# Designing a minibinder against tick autophagy-related protein 101

The target was autophagy-related protein 101 from hard ticks (Ixodidae), and the sequence used may represent one domain of it.

Target sequence: MEVRCASDELNETLTREIVAFSERLRSHDGPRSGNIGLEFYQKRRGRWLLLENIPWEVWNIRINILTLPNEQERQRQRVRLGEQLAEKVVAVAASLNRQQYLPKVPSEPDLELVFDTHYPDIQPYHFKASTKHSSFPLQTTSLAFCVCAIV

The binder was a 67-residue miniprotein with three helices.

Starting design: GKLSKKQLYFLGIALYYFIRFLFILIREIGGIDEEDIEIFKEFLKKVVETNEEESDIFKIFYELIEQ

Structure prediction before any mutation:
């Protein structure tokens, strides 16, 4: 069985959120640091057919923009960034393996509460990119990026 | 606790999109070119391949990225 996980629509949605975040960080009066993350949620039926989004996992990334004095130092930070990325991916995988609040796989009528059926081939957990997160994080991962000076 | 095969599949998809999110973010914010991205992919591959403790979810992840 071929499993399809790539979605152009989903990648475009993520790209759009990231571009907006980048524009805010890089604006003349903007901060030189910020947070963006992936928020995973499930839906719960409320009153009158209203749905509520209930976060169960947030993977947050803290970005710091750095200005470095020369190309040698910038290259060192690129290497360090690669090492940090690998470490963060392993850390996230480990947290998933130990997740206590993972949504249970629902019966078919409730499938949309847990999985996004808009994507017919993959049905991922519901998630969105967000620069604002719940004040009650169950599990988070922070990653600091070293960004070389652009001008 | 032990995760079911079905849970591992859906978590593998979540991990896949987290990794996609990271690469989009680095490309957009870091000004990093495609050569650096390929180097980062190779680093990630090595670390994932040598991690025996989380091998079940990484196995599902590898099956997903080969699509």
């Amino acid at each position: 069985m071929e499993v399809r996980c790539a979605s152009d629509e989903l990648n475009e949605t993520l790209t759009r959120e990231i571009v907006a975040f980048s524009e805010r960080l890089r604006s003349h009066d903007g901060p030189r640091s910020g947070n963006i993350g992936l928020e995973f949620y499930q839906k719960r039926r409320g009153r009158w057919l209203l749905l509520e989004n209930i976060p169960w996992e947030v993977w947050n990334i803290r970005i710091n923009i750095l200005t470095l004095p020369n190309e040698q130092e910038r290259q060192r930070q690129r290497v360090r960034l690669g090492e940090q990325l690998a470490e963060k991916v392993v850390a996230v995988a480990a947290s998933l393996n130990r997740q206590q609040y993972l949504p249970k796989v629902p019966s078919e009528p409730d499938l949309e509460l847990v999985f996004d059926t808009h994507y017919p081939d993959i049905q991922p957990y519901h998630f969105k990119a967000s620069t604002k997160h719940s004040s009650f994080p169950l599990q988070t991962t922070s990653l600091a990026f070293c960004v070389c000076a652009i001008v | 606790g032990k995760l079911s095969k079905k849970q591992l599949y859906f978590l593998g998809i979540a991990l896949y999109y987290f990794i996609r999110f990271l690469f989009i973010l680095i490309r957009e914010i870091g000004g990093i070119d495609e050569e650096d991205i390929e180097i980062f992919k190779e680093f990630l591959k090595k670390v994932v391949e040598t991690n025996e403790e989380e091998s079940d979810i990484f196995k599902i992840f590898y099956e997903l990225i080969e699509q």

The site was a largely hydrophobic surface, formed by target strands bearing Leu38, Phe40, Trp59 and Ile61, flanking helices bearing Ile18, Leu85 and Val89, and loops bearing Leu102 and Tyr125. The binder's first helix lay along it, with the other two alongside.

All complexes were modeled, and every binding outcome is a prediction from those models rather than a measurement. Each step was compared with the working design, meaning the best one up to that point.

## Step 1: F21L, L25F and I32L

With F21L, L25F and I32L, predicted affinity decreased sharply, and the starting design was kept. Binder Phe21 and Leu25, in helix 1, had shared a patch around target Ile18, Ile36 and Ile61, while binder Ile32, in a loop, had touched target Leu81. The variant could not be placed reliably, so its contacts were unknown. Exchanging the large and small side chains may have spoiled the fit, but no edit was tested alone.

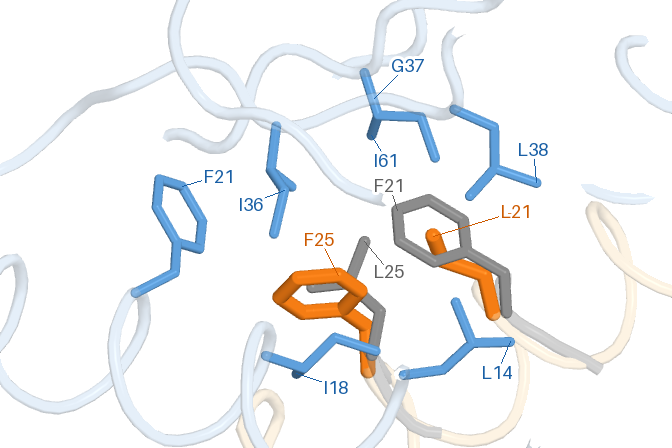
L25F and F21L are overlaid on the earlier design's pose near target Ile18, Ile36 and Ile61, with old side chains gray, new ones orange and target residues blue. These views use one predicted model apiece and draw its polar contacts as dashes; the description keeps to bonds found in a majority of the models.

## Step 2: L3E, L22A and E28V

The predicted effect of L3E, L22A and E28V was negative, and they were dropped. In helix 1, binder Leu22 had rested against target Ile61 and Leu85, whereas alanine only grazed Leu85. Binder Val28 kept the glutamate's contacts with target Ile18 and Val19 but not Ser22. Binder loop position 3 went from marginal contact to nothing steady. Lost hydrophobic packing at position 22 was a plausible cause, though unproven.

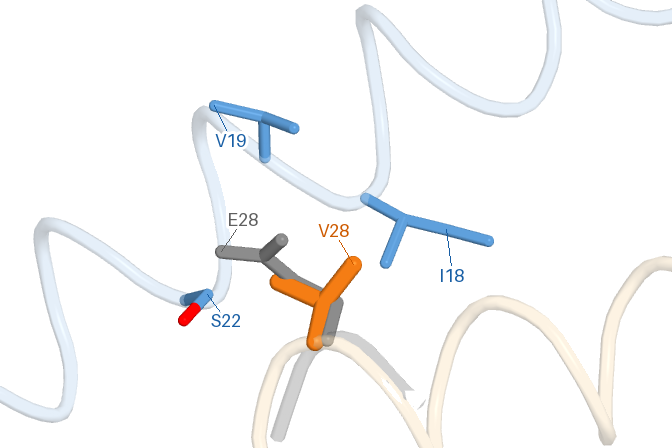
E28V is shown beside target Ile18, Val19 and Ser22.

## Step 3: A14M and F21L

A14M with F21L was predicted to impair binding severely, and the pair was rejected. Binder Met14 extended alanine's contact with target Phe40 to Trp59 and Phe127. Binder Leu21, however, touched only target Leu14 and Ile18, giving up the ring's contacts with Ile36, Gly37, Leu38 and Ile61. Leucine was probably too small to reach that strand surface.

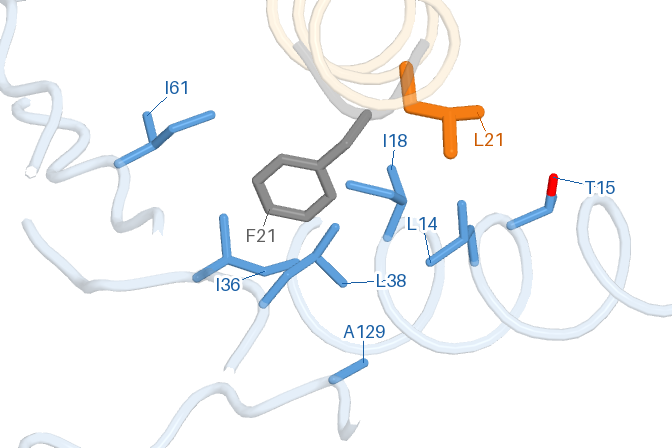
F21L is shown among target Leu14, Ile18, Ile36, Leu38 and Ile61.

## Step 4: L11Y

L11Y decreased predicted affinity and was not kept. Binder Leu11, in helix 1, had sat against target Leu96, Leu102 and Tyr125. Tyrosine retained both leucines but traded Tyr125 for Trp59, and binder Tyr17 lost target Phe127. A broad, rigid ring may have fitted poorly here and disturbed packing farther along the helix.

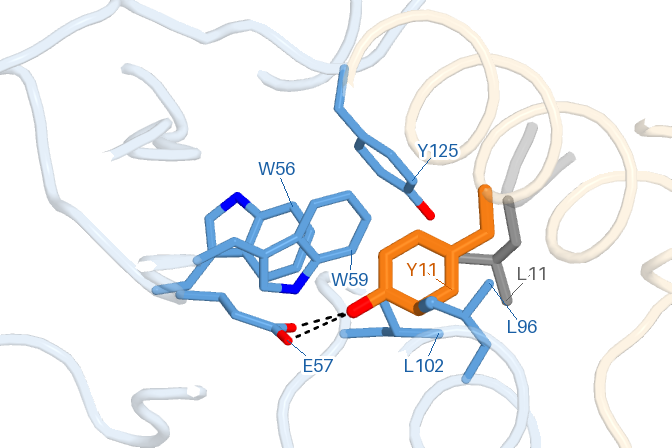
L11Y is shown with target Trp59, Leu96, Leu102 and Tyr125.

## Step 5: Y17I

Y17I increased predicted affinity and entered the working design. Binder Tyr17, in helix 1, had hydrogen-bonded to the backbone of target Cys5 and Ser7 and contacted Cys5, Leu10 and Phe127. Isoleucine gave up Cys5 and Ser7, kept Leu10 and Phe127, and added Leu38 and Phe40. Settling a compact nonpolar side chain onto the strands appeared to be worth more than the hydrogen bonds.

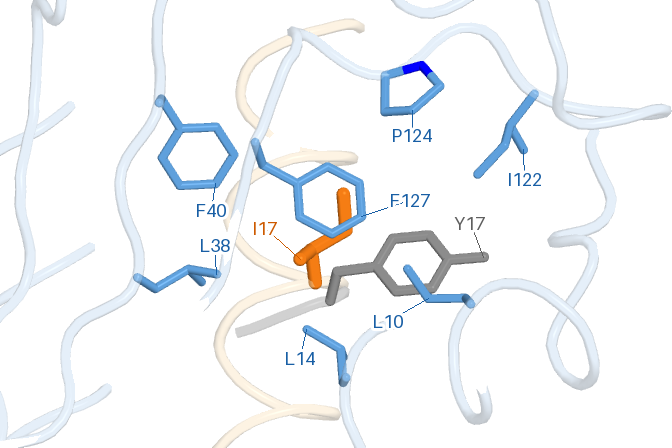
Y17I is shown against target Leu10, Leu38, Phe40 and Phe127.

## Step 6: I19V and I29V

For I19V and I29V the predicted effect was positive, and both were carried forward. Each removed a methylene group from helix 1. Binder position 19 still touched target Val89, and position 29 still touched target Phe21, Ser22 and Val147, keeping its backbone hydrogen bond with Arg26. These unchanged contacts did not explain the gain.

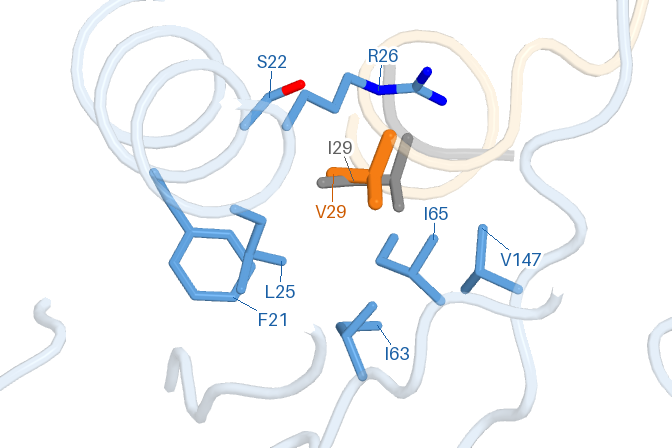
I29V is shown near target Phe21, Ser22, Arg26 and Val147.

## Step 7: L3V, F18W and F23W

Predicted affinity decreased with L3V, F18W and F23W, so none was adopted. In helix 1, binder Trp18 kept phenylalanine's contacts with target Leu38, Trp59, Val89 and Val92, exchanging Leu143 for Ile61 and Phe145. Binder Val3 loosened a contact with target Asn97, and binder Trp23 lost a faint one with target Leu85. The larger ring at position 18 may have crowded its pocket, but the other edits could also have contributed.

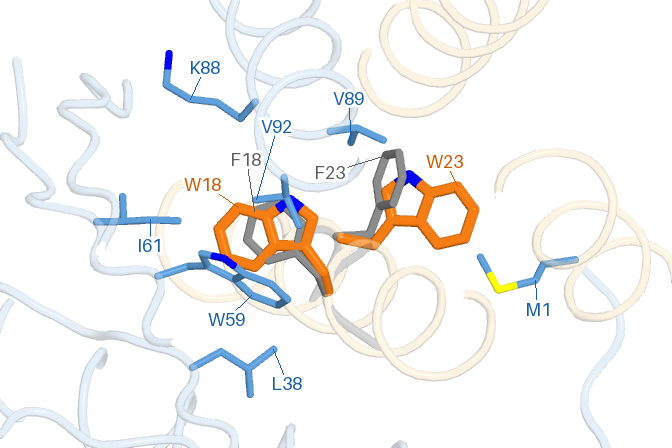
F18W and F23W are shown with target Leu38, Trp59, Ile61, Val89 and Val92.

## Step 8: N51I

N51I was predicted to impair binding and was discarded. Binder Asn51, in the loop after helix 2, had only brushed target Val90. Isoleucine made firmer contact there, while binder Glu54 lost target Ala93. Asparagine readily adopts backbone shapes that isoleucine disfavors, so the added contact may have come at the cost of loop geometry.

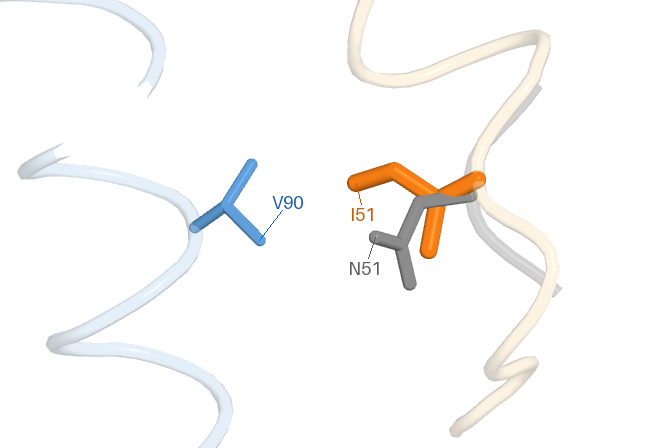
N51I is shown next to target Val90.

## Step 9: L15P

L15P had a strongly negative predicted effect, and leucine stayed. Binder Leu15 had touched target Val92, whereas proline touched Leu96. Binder Leu11 also lost target Leu96, and binder Ile17 lost target Leu38. Proline lacks the amide hydrogen needed for helical hydrogen bonding, so it probably distorted helix 1 in the middle of the interface.

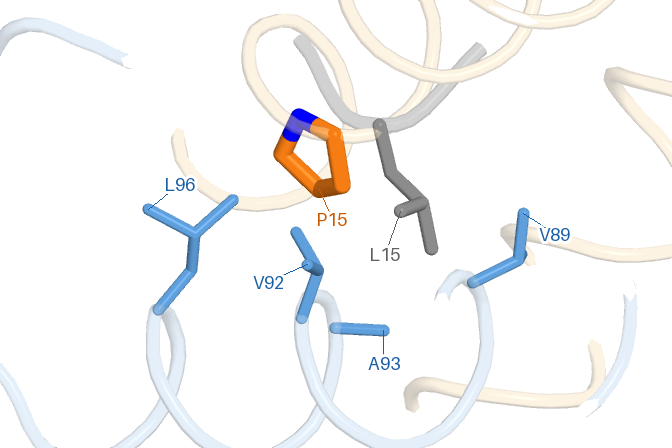
L15P is shown beside target Val89, Val92, Ala93 and Leu96.

## Step 10: Y16V

With Y16V, predicted affinity increased, and the variant became the working design. Binder Tyr16, in helix 1, had lain against target Cys5 and hydrogen-bonded to its backbone; valine made no lasting target contact. Binder Arg20 moved its hydrogen bond from target Asn11 to Ser7, and binder Ile24 gained contact with Asn11. Removing the ring may have let these neighbors settle more favorably.

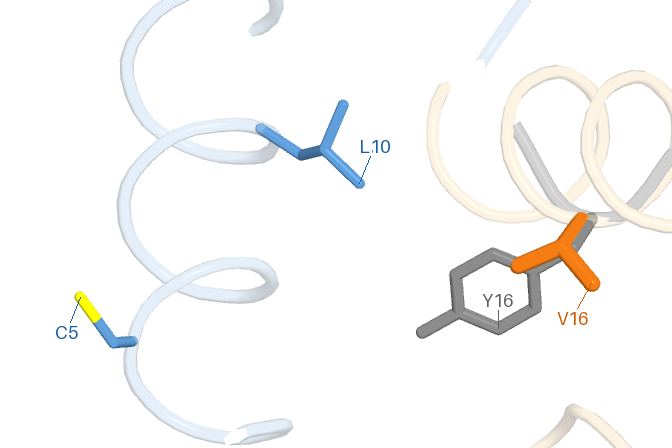
Y16V is shown near target Cys5 and Leu10.

## Step 11: L11R, A14M and D36E

L11R, A14M and D36E together were predicted to improve binding, and all were kept. Binder Arg11 lost leucine's contact with target Trp56, retained Leu96 and Leu102, and hydrogen-bonded to the backbone of Leu96 and Gln99. Unlike the tyrosine tried earlier, it offered a flexible stalk with a polar tip. Binder Met14 reached beyond target Phe40 to Trp56, Trp59, Leu96, Leu102 and Tyr125, apparently filling space that alanine left empty. In helix 2, binder Glu36 touched target Arg78 without aspartate's salt bridge.

No single edit could be credited. Still, the presence of A14M here suggested that F21L had been the liability in step 3.

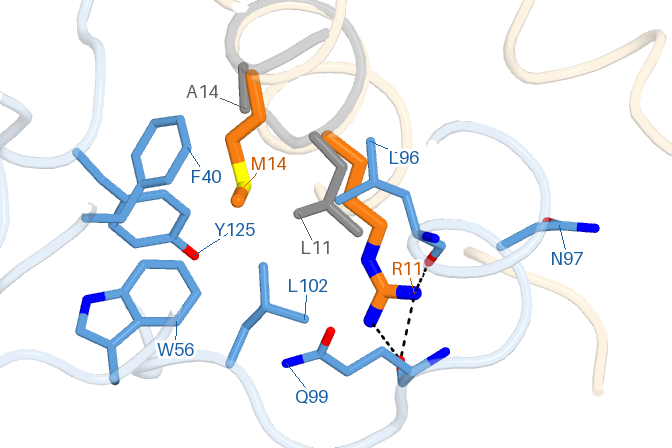
A14M and L11R are shown among target Phe40, Trp56, Leu96, Gln99, Leu102 and Tyr125.

## Step 12: F58L

The predicted effect of F58L was negative, so phenylalanine remained. Binder Phe58, in helix 3, had covered target Val89, Val90 and Ala93. Leucine reached only Ala93, and binder Glu54 lost target Ala93 and Ala94. Spanning these small side chains on the target helix seemed to require the wider ring.

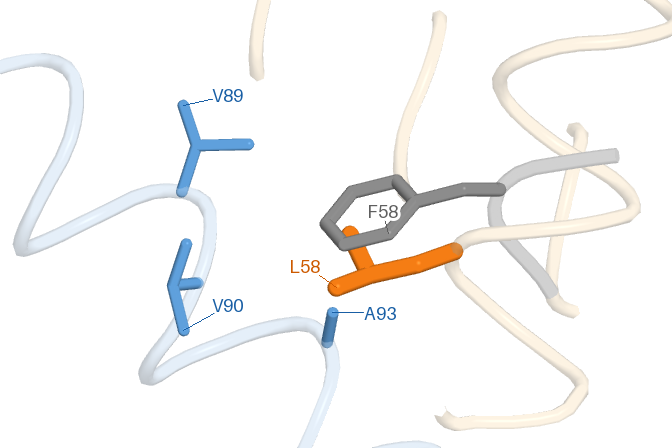
F58L is shown against target Val89, Val90 and Ala93.

## Step 13: I17V

I17V left predicted affinity about the same and was not adopted. Binder Val17 lost target Leu10 but still touched Leu38, Phe40 and Phe127. This suggested that the strand contacts, available to either branched side chain, mattered more than Leu10.

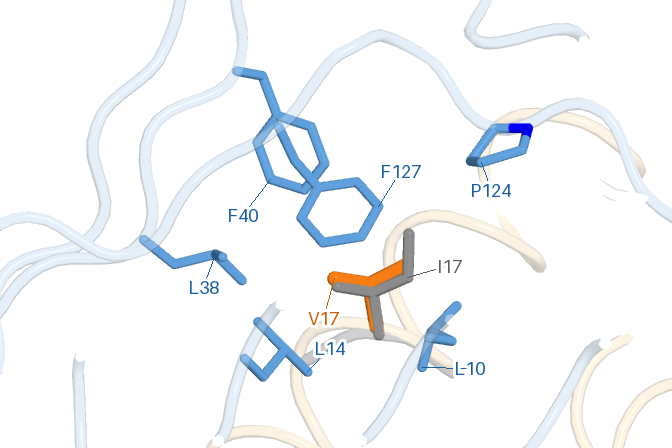
I17V is shown with target Leu10, Leu38, Phe40 and Phe127.

## Step 14: F10M

The predicted effect of F10M was essentially neutral, and the working design stood. Binder Phe10, early in helix 1, had contacted target Val105, Phe115 and Tyr125. Methionine kept the aromatic partners and exchanged Val105 for Pro124. Hydrophobic bulk appeared sufficient against these loops, even without a ring.

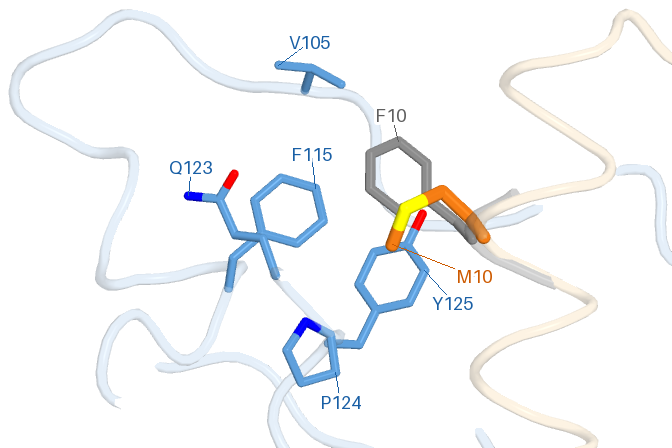
F10M is shown among target Val105, Phe115, Pro124 and Tyr125.

## Step 15: F18M

F18M made little difference to predicted affinity and was not carried forward. Binder Met18 kept target Leu38, Trp59 and Val92 but lost Lys88 and Val89, while binder Met14 lost Trp59. A flexible nonpolar chain apparently filled enough of this pocket to stand in for phenylalanine.

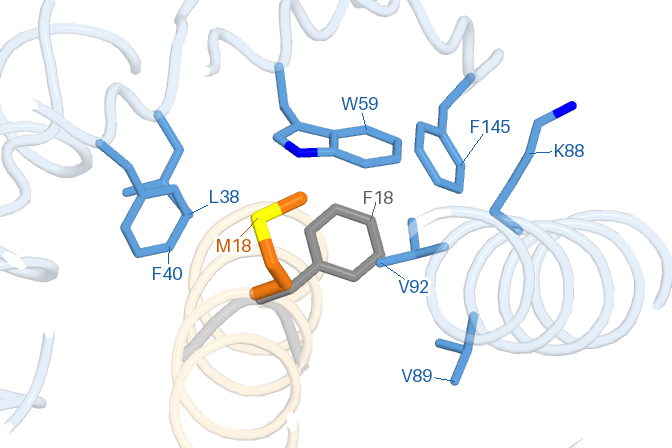
F18M is shown with target Leu38, Trp59, Lys88, Val89 and Val92.

## Step 16: F10M, F18M and G30D

Combining F10M, F18M and G30D decreased predicted affinity, and the set was rejected. The methionines packed much as they had separately, with binder Met18 adding target Phe40. Binder Gly30, at the end of helix 1, had skimmed target Ile150; aspartate instead formed a salt bridge with target Arg78. Glycine often helps terminate a helix, so replacing it may have strained the turn. Alternatively, losing both rings may have cost more than losing either.

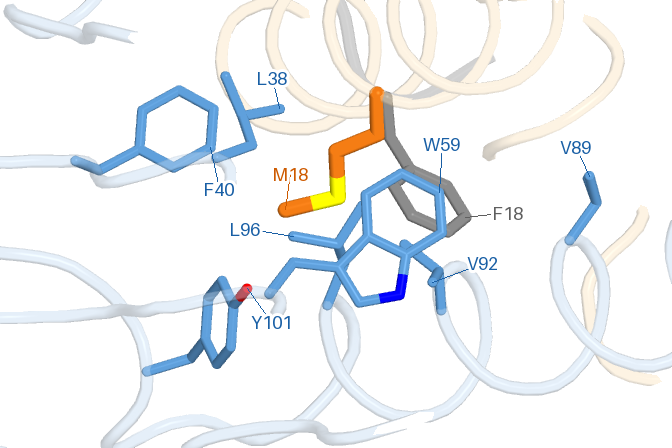
F18M is shown in this variant with target Leu38, Phe40, Trp59 and Val92.

## Step 17: L15N and L44F

L15N with L44F was predicted to impair binding greatly, and neither was kept. Binder Leu15 had rested on target Ala93 and Leu96; asparagine touched Val92 and Leu96 and hydrogen-bonded to the Val92 backbone. In helix 2, binder position 44 shifted from target Ala86 and Val89 to Val89, Val90 and Ala93. Burying a polar amide could have been costly, as could adding a ring on the surface already covered by binder Phe58.

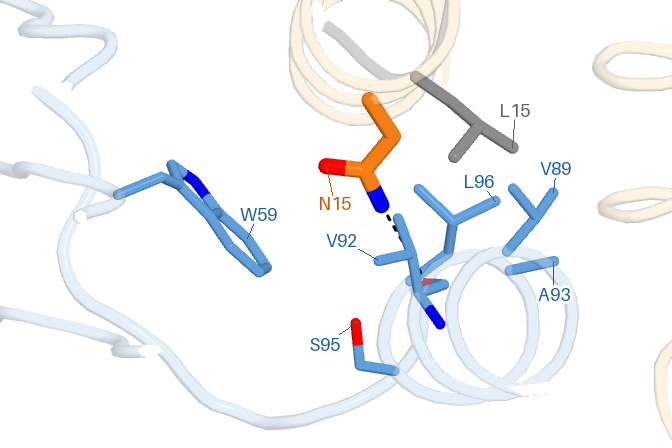
L15N is shown beside target Val92, Ala93 and Leu96.

## Step 18: L15W, F18S and R20P

Predicted affinity decreased steeply with L15W, F18S and R20P, and the working design was retained. Binder Trp15 added target Val89 to leucine's contacts, but binder Ser18 kept only target Trp59 from phenylalanine's pocket. Binder Pro20 lost arginine's hydrogen bond to target Ser7 and only brushed Leu14. An underfilled pocket and a proline within helix 1 were both likely penalties, though their shares could not be separated.

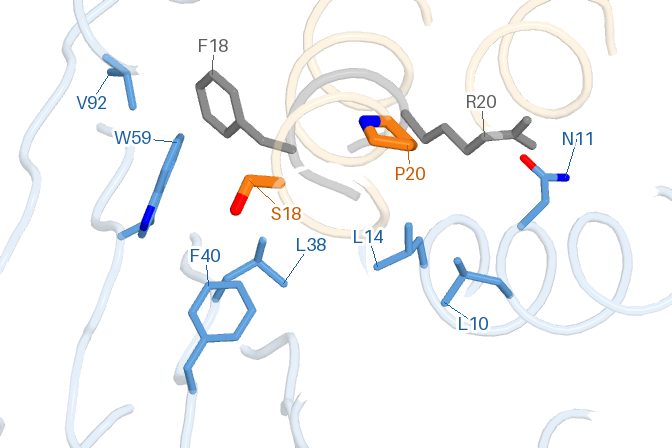
F18S and R20P are shown near target Leu14, Leu38, Trp59 and Val92.

## The final design

The best design overall came from step 11 and carried L11R, A14M, Y16V, Y17I, I19V, I29V and D36E. Its predicted binding was far better than that of the starting design, and its interface was modeled with confidence.

Final design: GKLSKKQLYFRGIMLVIFVRFLFILIREVGGIDEEEIEIFKEFLKKVVETNEEESDIFKIFYELIEQ

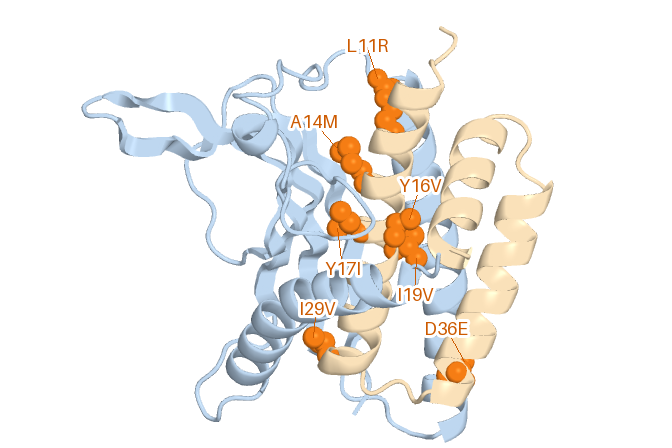
The whole final complex is shown with the target pale blue, the binder pale orange and the side chains that differ from the start as orange spheres.

## What this target wants from a binder

The predictions favored an unbroken first helix with nonpolar side chains sized to the target's strands. Binder position 17 suited isoleucine or valine over target Leu38, Phe40 and Phe127. Positions 10 and 18 each accepted phenylalanine or methionine, facing target Tyr125 and Trp59 respectively. Variants that replaced binder Phe21, Leu22 or Leu25, around target Ile61, all fared worse, although always with accompanying edits.

The best model also had binder Met14 in the aromatic pocket by target Trp56 and Trp59, and binder Arg11 bonding to the target backbone at Leu96 and Gln99; these were favored as part of a group. Against the target helix from Val89 to Leu96, the predictions preferred binder Leu15 and Phe58. Valine was preferred to tyrosine at binder position 16, and asparagine to isoleucine at 51.

The predictions argued against proline within helix 1, tyrosine at binder position 11 and, less directly, small or polar residues in the hydrophobic pockets. New hydrogen bonds or salt bridges did not by themselves ensure better predicted binding, and some could be given up in designs that improved.